The target is a universal stress protein.

Target sequence: MYAHLLLSTDGSEVAKNGLRHGIALAKALKAKVTVIAVTEPLPIDYGSGHASGWIPSQHEMDVFDAASKQRAGNFLDQARGMAEQAGISAELLHVPNAHPATTIIATAKSGGCDLIVMGSHGRRGLKKLFLGSQTSEVLADGSVPVLVVHNEQK

Starting binder sequence: DEMMDDILDLLYVLIKLYLDLGFDPDKPFIFSFHIPMEDGSSYDVTMTAYKGEITFRVDVYDPDGKLVEYYDIYYDGKDLLVYRYEVDR

Here is the predicted structure of the unmutated complex.
């Protein structure tokens, strides 16, 4: 049924749980795997406060970008290791300075991924699953099937 | 229906995955799927495995987001037992 899975990671334990189950599912389906890490742009709060003319310098933006690239590289290296332990290969992708939910959806479409795998923060109440904001946005926009992993343990 | 046939095939894969990974049965194993259709309808699938029971719920929504039918699905150790219900309007 599914031939190419897109797995997302932000380094959180929830995302690692999604990766572990997504990799195991890909092995069971003999599906290809792409792992994506999306890093958000530097948050600039311009609307509520006037710090005395503060504007980030180009150097400060370069430091932020380098740190984001290093963090994403660490997450993707962990995902590569998990895939290797499972005996599968995975394509690794970092998309900097982007909105996670829209980027995940666009990447799934352009890369021919037919399933997105994401983690969640568990259940809330009897009927409603507790979802992170990125997961909720991916589900709401949903032109690609999404598997959400709700497990609280490895 | 072709989508339900595909969903049922997926459920067997999920059962095999759950059994092969050796999860602790005293801890819940929960997956959910959201499957959008081109006409704006959608299927929500939830797998729950806990204390030796594996069950699935499939909710079917029309393009307006209204629940129009659902399935309760039970795994008896070999086959899926599928019960279909239409939502009364």
């Amino acid at each position: 049924m599914y031939a190419h899975l897109l797995l997302s990671t932000d380094g959180s334990e929830v995302a690692k749980n999604g990766l572990r189950h997504g990799i195991a599912l890909a092995k069971a389906l003999k599906a290809k795997v792409t792992v994506i890490a999306v890093t958000e742009p530097l948050p600039i709060d311009y609307g509520s406060g006037h710090a005395s003319g503060w504007i980030p310098s180009q150097h400060e933006m370069d430091v932020f970008d380098a740190a984001s690239k290093q963090r994403a590289g660490n997450f993707l290296d962990q995902a590569r290791g998990m895939a290797e332990q499972a005996g599968i290969s995975a394509e690794l992708l970092h998309v900097p300075n982007a909105h996670p939910a829209t980027t995940i959806i666009a990447t799934a479409k352009s890369g021919g991924c037919d399933l997105i795998v994401m983690g969640s923060h568990g259940r809330r109440g009897l009927k409603k699953l507790f979802l992170g904001s990125q997961t909720s946005e991916v589900l709401a926009d949903g032109s690609v099937p999404v598997l959400v992993v709700h497990n609280e343990q490895k | 229906d072709e989508m339900m046939d595909d969903i049922l095939d997926l459920l067997y894969v999920l059962i095999k995955l759950y059994l092969d990974l050796g999860f602790d049965p005293d801890k819940p194993f929960i997956f959910s799927f959201h499957i959008p259709m081109e006409d704006g309808s959608s299927y929500d699938v939830t797998m729950t495995a806990y204390k030796g029971e594996i069950t699935f719920r499939v909710d079917v929504y029309d393009p307006d987001g209204k629940l129009v039918e659902y399935y309760d699905i039970y795994y008896d150790g070999k086959d899926l037992l599928v019960y279909r219900y239409e939502v009364d309007r």

All structures and binding outcomes described here were computed, and none was measured in the laboratory.

## Mutant 1: K27L

Lys27 lay in a binder loop and had no lasting contact with the target. With leucine there, the mutant ranked worse than the starting design, which served as the reference. The model could no longer place the binder with confidence. The contacts do not explain this loss.

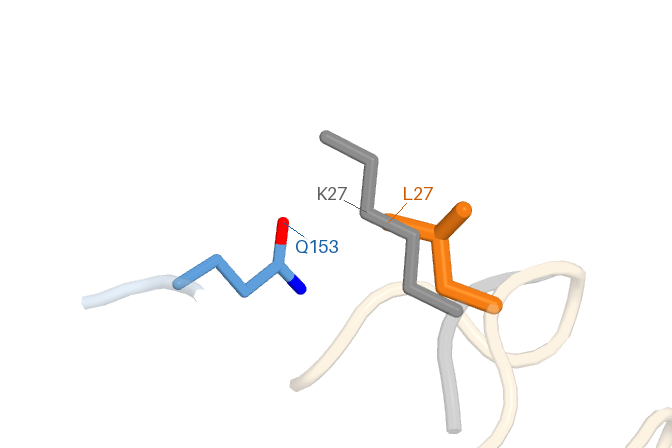
K27L near target Gln153, overlaid on the reference pose, with the old side chain in gray, the new one in orange and target residues in blue. The close-ups each come from a single predicted structure, whose polar contacts are dashed; only those that persist from model to model count as bonds in the text.

## Mutant 2: P36A

Pro36, on the binder's first strand, rested against target Gly142, Ser143, Val144 and Pro145. Predicted affinity decreased with alanine, and no reliable bound arrangement emerged. Proline's ring both restrains the backbone and offers a compact nonpolar surface, and either property may have suited this target loop.

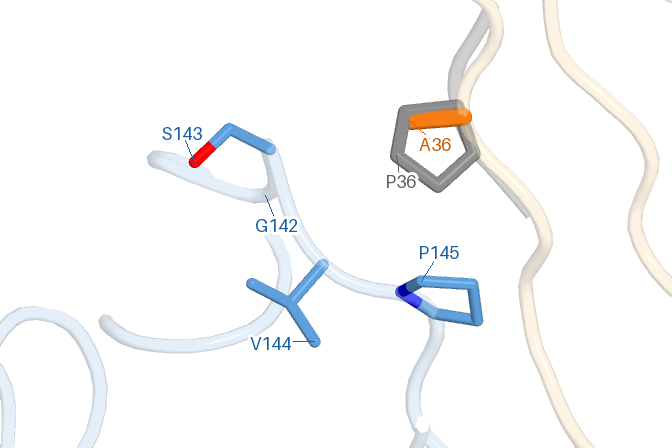
P36A overlaid on the reference pose, beside target Gly142, Ser143, Val144 and Pro145.

## Mutant 3: F31K

On the same binder strand, Phe31 touched target His21, Leu147 and Val149. Changing it to lysine was predicted to be harmful, and the binder's position became uncertain. A flexible, charged side chain was probably a poor substitute for an aromatic ring on this largely nonpolar patch, since burying a charge means stripping away its water.

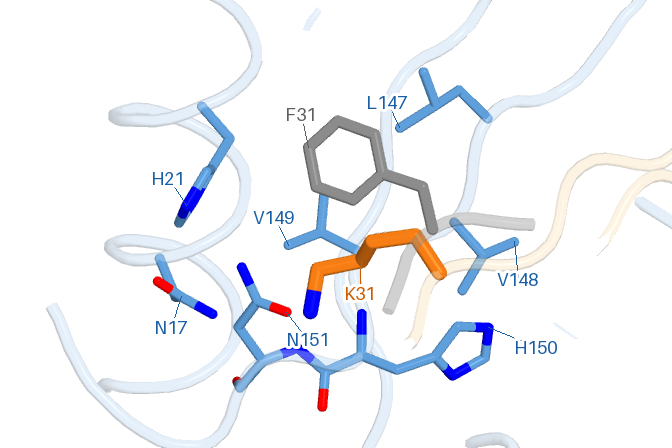
F31K overlaid on the reference pose, among target residues including His21, Leu147 and Val149.

## Mutant 4: S32Q

Binder Ser32 formed a backbone-to-backbone hydrogen bond with target Val148 and also hydrogen-bonded to His150. The glutamine mutant was less likely to bind, by the model, and gave no dependable complex. Glutamine can form hydrogen bonds too, but its longer reach may not fit where the binder and target strands run close together.

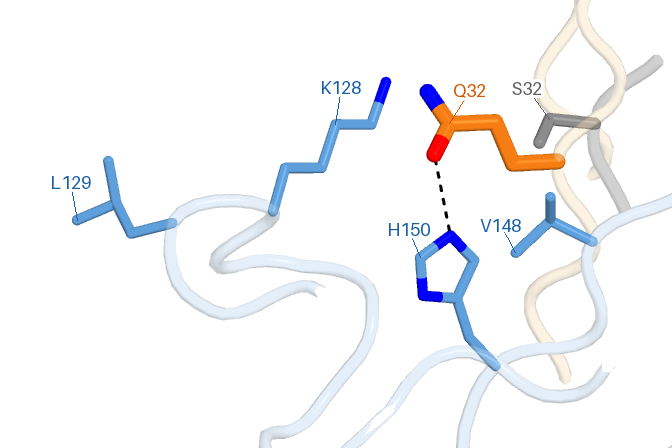
S32Q with target Lys128, Leu129, Val148 and His150.

## Mutant 5: D6S

Serine replaced Asp6, which lay against target Met1 from the binder's first helix. The predicted effect was negative, leaving the binding mode unresolved. The smaller residue may have given up the contact with Met1, although the loss of a negative charge could also have mattered.

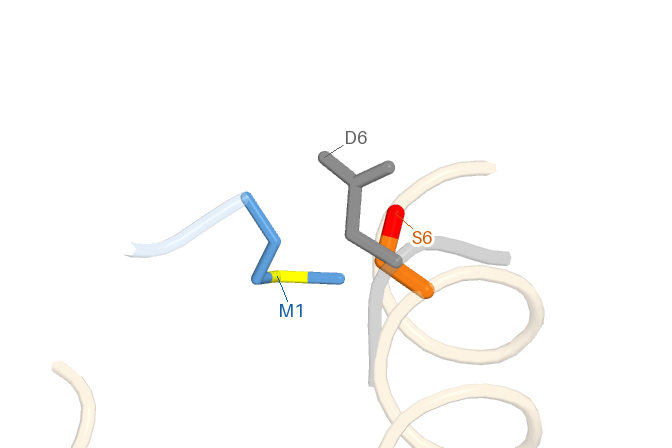
D6S beside target Met1.

## Mutant 6: D6I/I35Y

This mutant changed binder Asp6, the neighbor of target Met1, along with Ile35, which touched target Pro145 from the first strand. It ranked worse, and the starting design remained the reference. With no trustworthy complex to inspect, neither change could be singled out, though the result was consistent with D6S in suggesting a preference for aspartate.

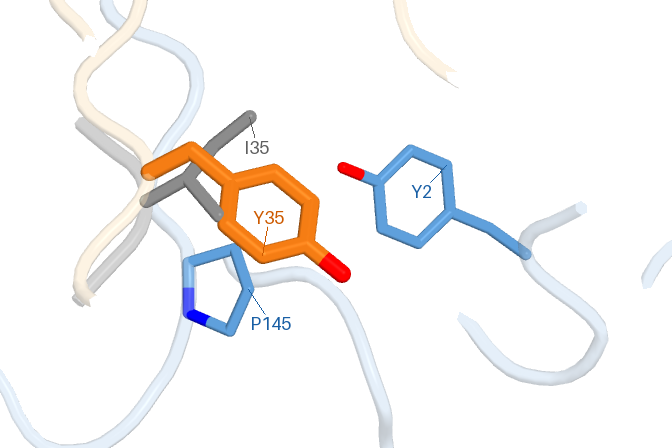
I35Y with target Tyr2 and Pro145.

## Mutant 7: L10F/F23Y

Leu10 on the binder's first helix touched target Met1 and Tyr2, while Phe23 in the following loop leaned on target His21. Predicted affinity increased greatly when both were changed, and this mutant became the reference.

Phe10 kept the old contacts and also reached target Leu25, Leu29 and Leu147. Tyr23 stayed against target His21, hydrogen-bonded to it and to Arg20, and touched Gln153. Elsewhere, binder Phe33 picked up target Val146. The larger side chain at position 10 probably filled nonpolar space, while the new hydroxyl at position 23 found polar partners. Because the changes came together, their separate shares of the gain are unknown.

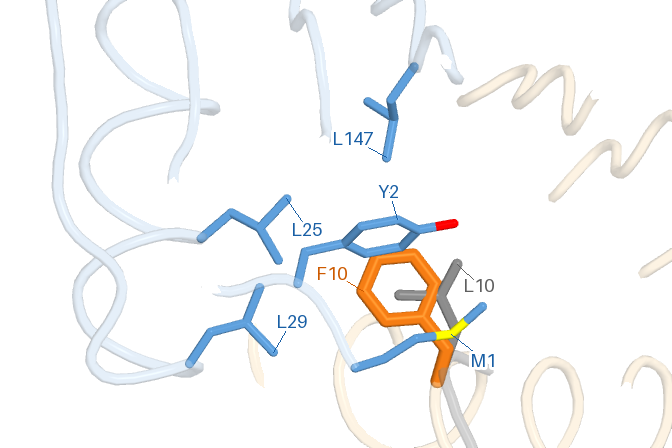
L10F with target Met1, Tyr2, Leu25, Leu29 and Leu147.

## Mutant 8: D24H/I30E/P36W

In the new reference, binder loop residue Asp24 had a backbone hydrogen bond to target Gln153. On the first strand, Ile30 touched target Leu129 and His150 and paired with the His150 backbone, while Pro36 met the target loop from Gly142 to Pro145. The triple mutant ranked far worse, and the model found no convincing placement for it. Tryptophan may have been too bulky for the proline's site, but the other changes could also have contributed.

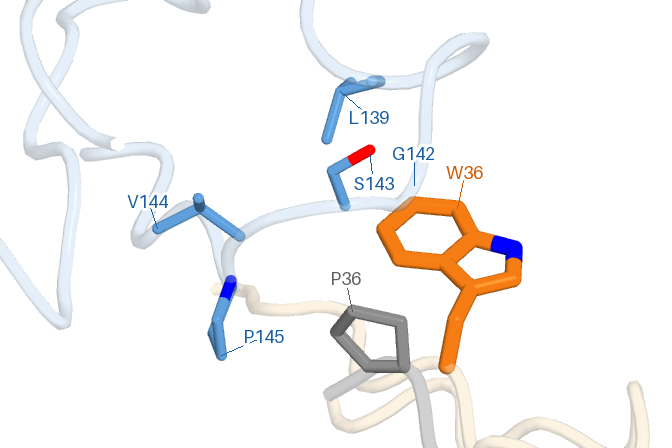
P36W with target Leu139 and the loop from Gly142 to Pro145.

## Mutant 9: P28W/S32Q/P36I

Binder loop residue Pro28 only grazed target Arg124. Ser32 hydrogen-bonded to target Val148 and His150, and Pro36 sat against the target loop ending at Pro145. Replacing all three had a strongly negative predicted effect, with no well-defined complex. S32Q and the removal of Pro36 had each been unfavorable alone, so they offer a plausible explanation, and little can be concluded about Trp28.

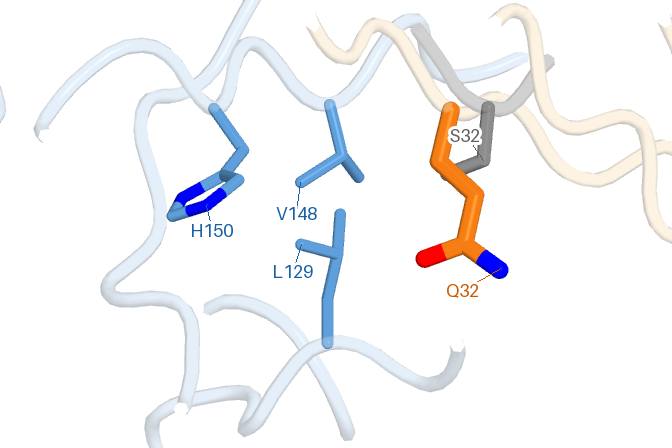
S32Q with target Leu129, Val148 and His150.

## Mutant 10: L21Q/D24L

Leu21, on the binder's first helix, touched target Ala24, and binder Asp24 made its backbone hydrogen bond to target Gln153. Changing both left predicted affinity about the same, so the reference was kept. Gln21 only brushed Ala24, and Leu24 had no consistent partner on the target. Both original contacts therefore appeared dispensable.

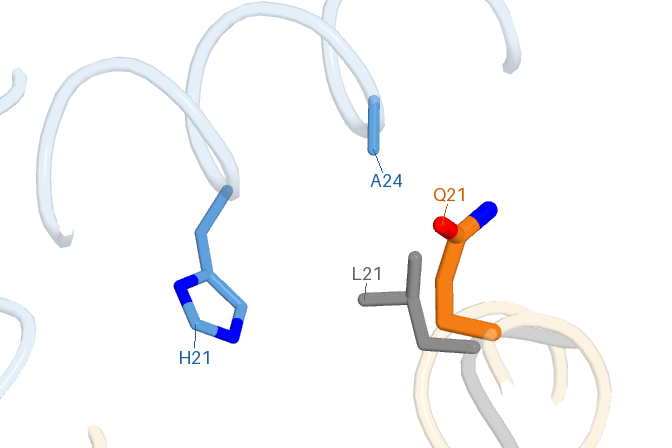
L21Q with target His21 and Ala24.

## Mutant 11: F33L

Leucine took the place of Phe33, which reached from the binder's first strand to target Tyr2, Leu115, Val146 and Leu147. By the model, this mutant was far more likely to bind. It became the reference, adding F33L to L10F/F23Y.

Leu33 touched only target Leu147, and binder Phe10 lost its own contact with that residue, so the contacts alone do not account for the gain. One possibility is that the rings at positions 10 and 33 had crowded the same region, and the smaller leucine let helix and strand settle more comfortably. A side chain that touches more of the target does not necessarily fit it better.

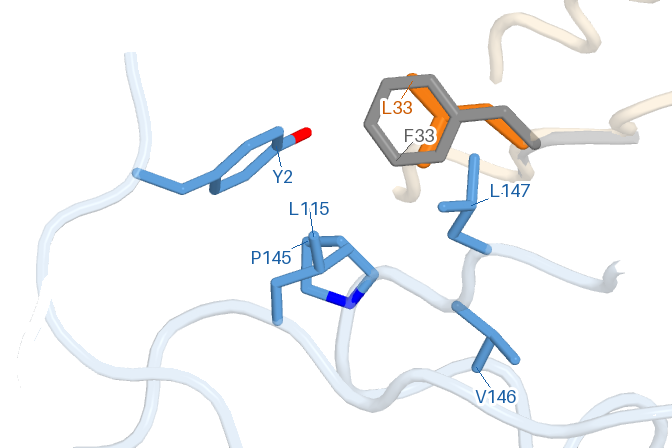
F33L with target Tyr2, Leu115, Pro145, Val146 and Leu147.

## Mutant 12: P28I/Y50R

Binder Pro28 now made glancing contact with target Asn151, whereas Tyr50, on the binder's second strand, had no regular target contact. The pair of changes was predicted to be harmless but brought no gain and was not retained. Ile28 skimmed target His150, Asn151 and Glu152, while binder Leu21 and Lys27 gained contacts with target His21 and Glu152, respectively. These additions were probably too peripheral to matter.

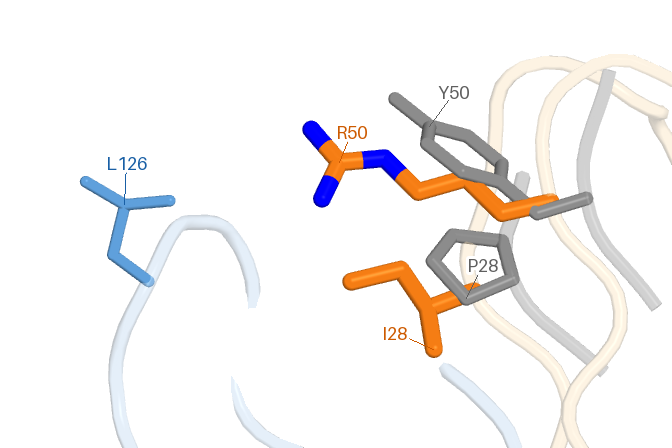
P28I/Y50R shown with target Leu126.

## Mutant 13: I7A/F10Y

On the binder's first helix, Ile7 lightly touched target Met1, and Phe10 lay against Met1, Tyr2, Leu25 and Leu29 of the target. Predicted affinity decreased sharply in the double mutant.

Ala7 made no persistent contact, and Tyr10 kept only target Tyr2. Binder Asp6 and Val13 lost target Met1 and Leu29, respectively, and binder Tyr23 lost its hydrogen bond to His21. New contacts from binder Leu21 to target Ala24 and from binder Ile30 to target Leu129 did not compensate. A hydroxyl pointing toward the target's leucines may have displaced the helix, although trimming Ile7 could also have disturbed it.

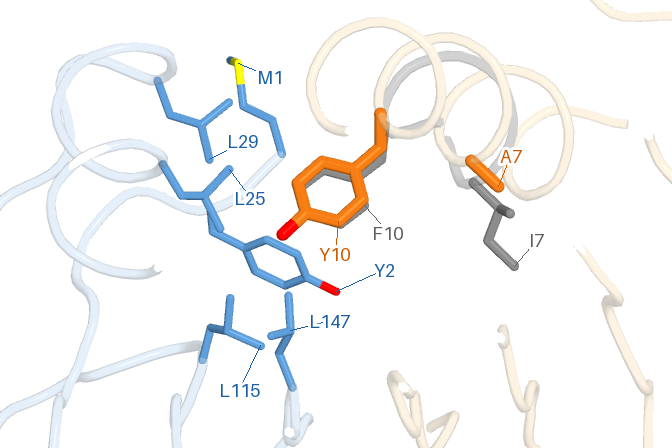
I7A/F10Y with target Met1, Tyr2, Leu25, Leu29, Leu115 and Leu147.

## Mutant 14: L17V/F31Y/S32T

Leu17 on the binder's first helix touched target Ala24 and Leu25. On the first strand, Phe31 covered target His21, Leu147 and Val149, and Ser32 hydrogen-bonded to target Val148 and His150. Together the changes were predicted to be helpful, and all three passed into the new reference.

Each new residue preserved its predecessor's contacts. Tyr31 added a hydrogen bond to target His21, and Thr32 added packing against target His150. Binder Leu14 also gained target Leu147, and binder Leu21 gained target His21 and Ala24. Adding a hydroxyl or methyl group while keeping the original chemistry probably refined the fit, but no single change can be credited.

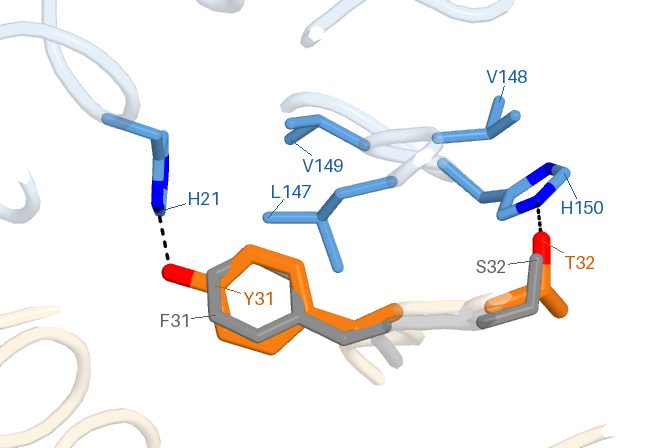
F31Y/S32T with target His21, Leu147, Val148, Val149 and His150.

## Mutant 15: M3R

Met3, near the start of the binder's first helix, had only marginal contact with target Met1. The arginine mutant ranked about level with the reference and was set aside. Arg3 did not engage the target in any sustained way, suggesting that this position contributed little to the interface.

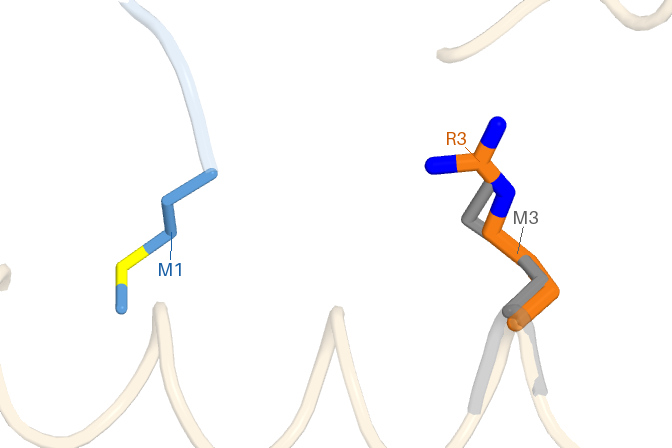
M3R near target Met1.

## Mutant 16: I30T

Binder Ile30 lay against target His150 and paired with its backbone. The predicted effect of threonine was roughly neutral, and the reference stood. Thr30 kept both interactions, touched target Leu129 and hydrogen-bonded to target Arg123. The new bond may have done little more than replace one with water, while the backbone pairing was available to either residue.

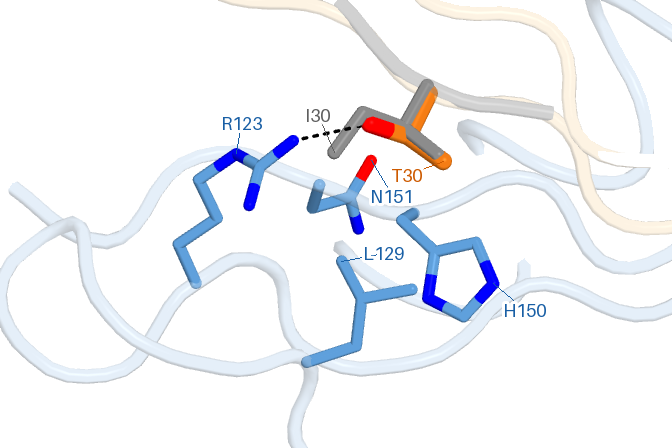
I30T with target Arg123, Leu129, His150 and Asn151.

## Mutant 17: L21F

Binder Leu21 touched target His21 and Ala24 in the reference. With phenylalanine, the design was about as likely to bind, by the model, and the change was not adopted. Phe21 additionally reached target Arg20. Binder Tyr23 and Phe29 gained contacts with target Gln153 and Asn151, respectively, and binder Asp24 formed a backbone hydrogen bond to Gln153. Taken with the earlier glutamine mutant, this suggested a tolerant position at the edge of the interface.

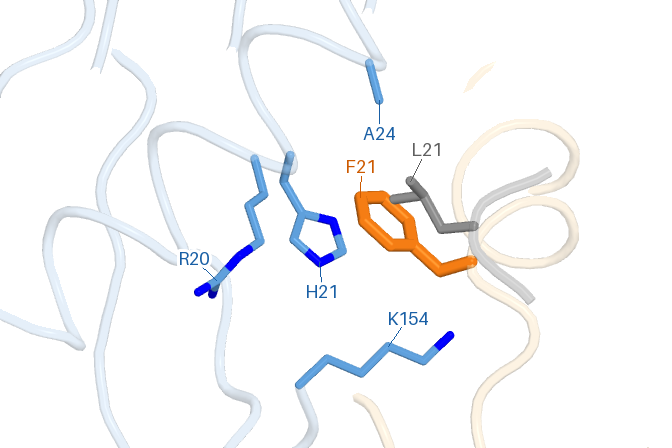
L21F with target Arg20, His21, Ala24 and Lys154.

## Mutant 18: L14M

Leu14 reached from the binder's first helix to target Leu147. Methionine left predicted affinity essentially unchanged, and leucine was kept. Met14 made only faint contact with Leu147, so close packing there seemed unnecessary, at least with another nonpolar residue of similar size.

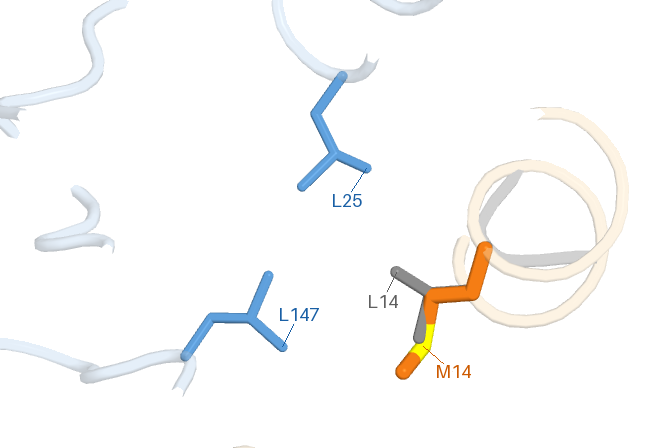
L14M with target Leu25 and Leu147.

## The final design and what the predictions favor

The best design was mutant 14, which carried L10F/L17V/F23Y/F31Y/S32T/F33L. It ranked far better than the starting design, and its interface was predicted with confidence.

Final binder sequence: DEMMDDILDFLYVLIKVYLDLGYDPDKPFIYTLHIPMEDGSSYDVTMTAYKGEITFRVDVYDPDGKLVEYYDIYYDGKDLLVYRYEVDR

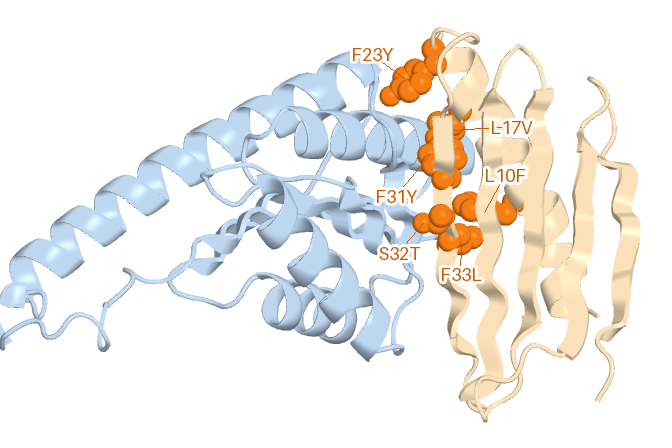
The whole final complex, with the target in pale blue, the binder in pale orange and side chains that differ from the start as orange spheres.

Against this target, the predictions favor a binder strand whose backbone at positions 30, 32 and 34 pairs with target His150, Val148 and Val146. Along that strand, they favor an aromatic ring at 31 over target His21, Leu147 and Val149, a small hydroxyl-bearing residue at 32 beside target His150, and proline at 36 against the target loop from Gly142 to Pro145. Leucine in place of phenylalanine at 33 was the only improvement traced to a single change.

On the binder helix, the favored pattern is aspartate at 6, phenylalanine at 10 and aliphatic residues at 13, 14 and 17, together covering target Met1, Tyr2, Ala24, Leu25, Leu29 and Leu147. Tyrosines at binder positions 23 and 31 supply hydrogen bonds to target His21, with Tyr23 also reaching target Asn17 and Arg20. The support for Phe10 and both tyrosines comes from combined changes.

The predictions argue against lysine at binder position 31, glutamine at 32, serine at 6, leucine at 27, replacing Pro36, and pairing tyrosine at 10 with alanine at 7. The changes tried at positions 3, 14, 21 and 50 made little difference. Overall, the model favors nonpolar side chains sized to fit the center of the site, with hydroxyl groups placed where the target offers a polar partner.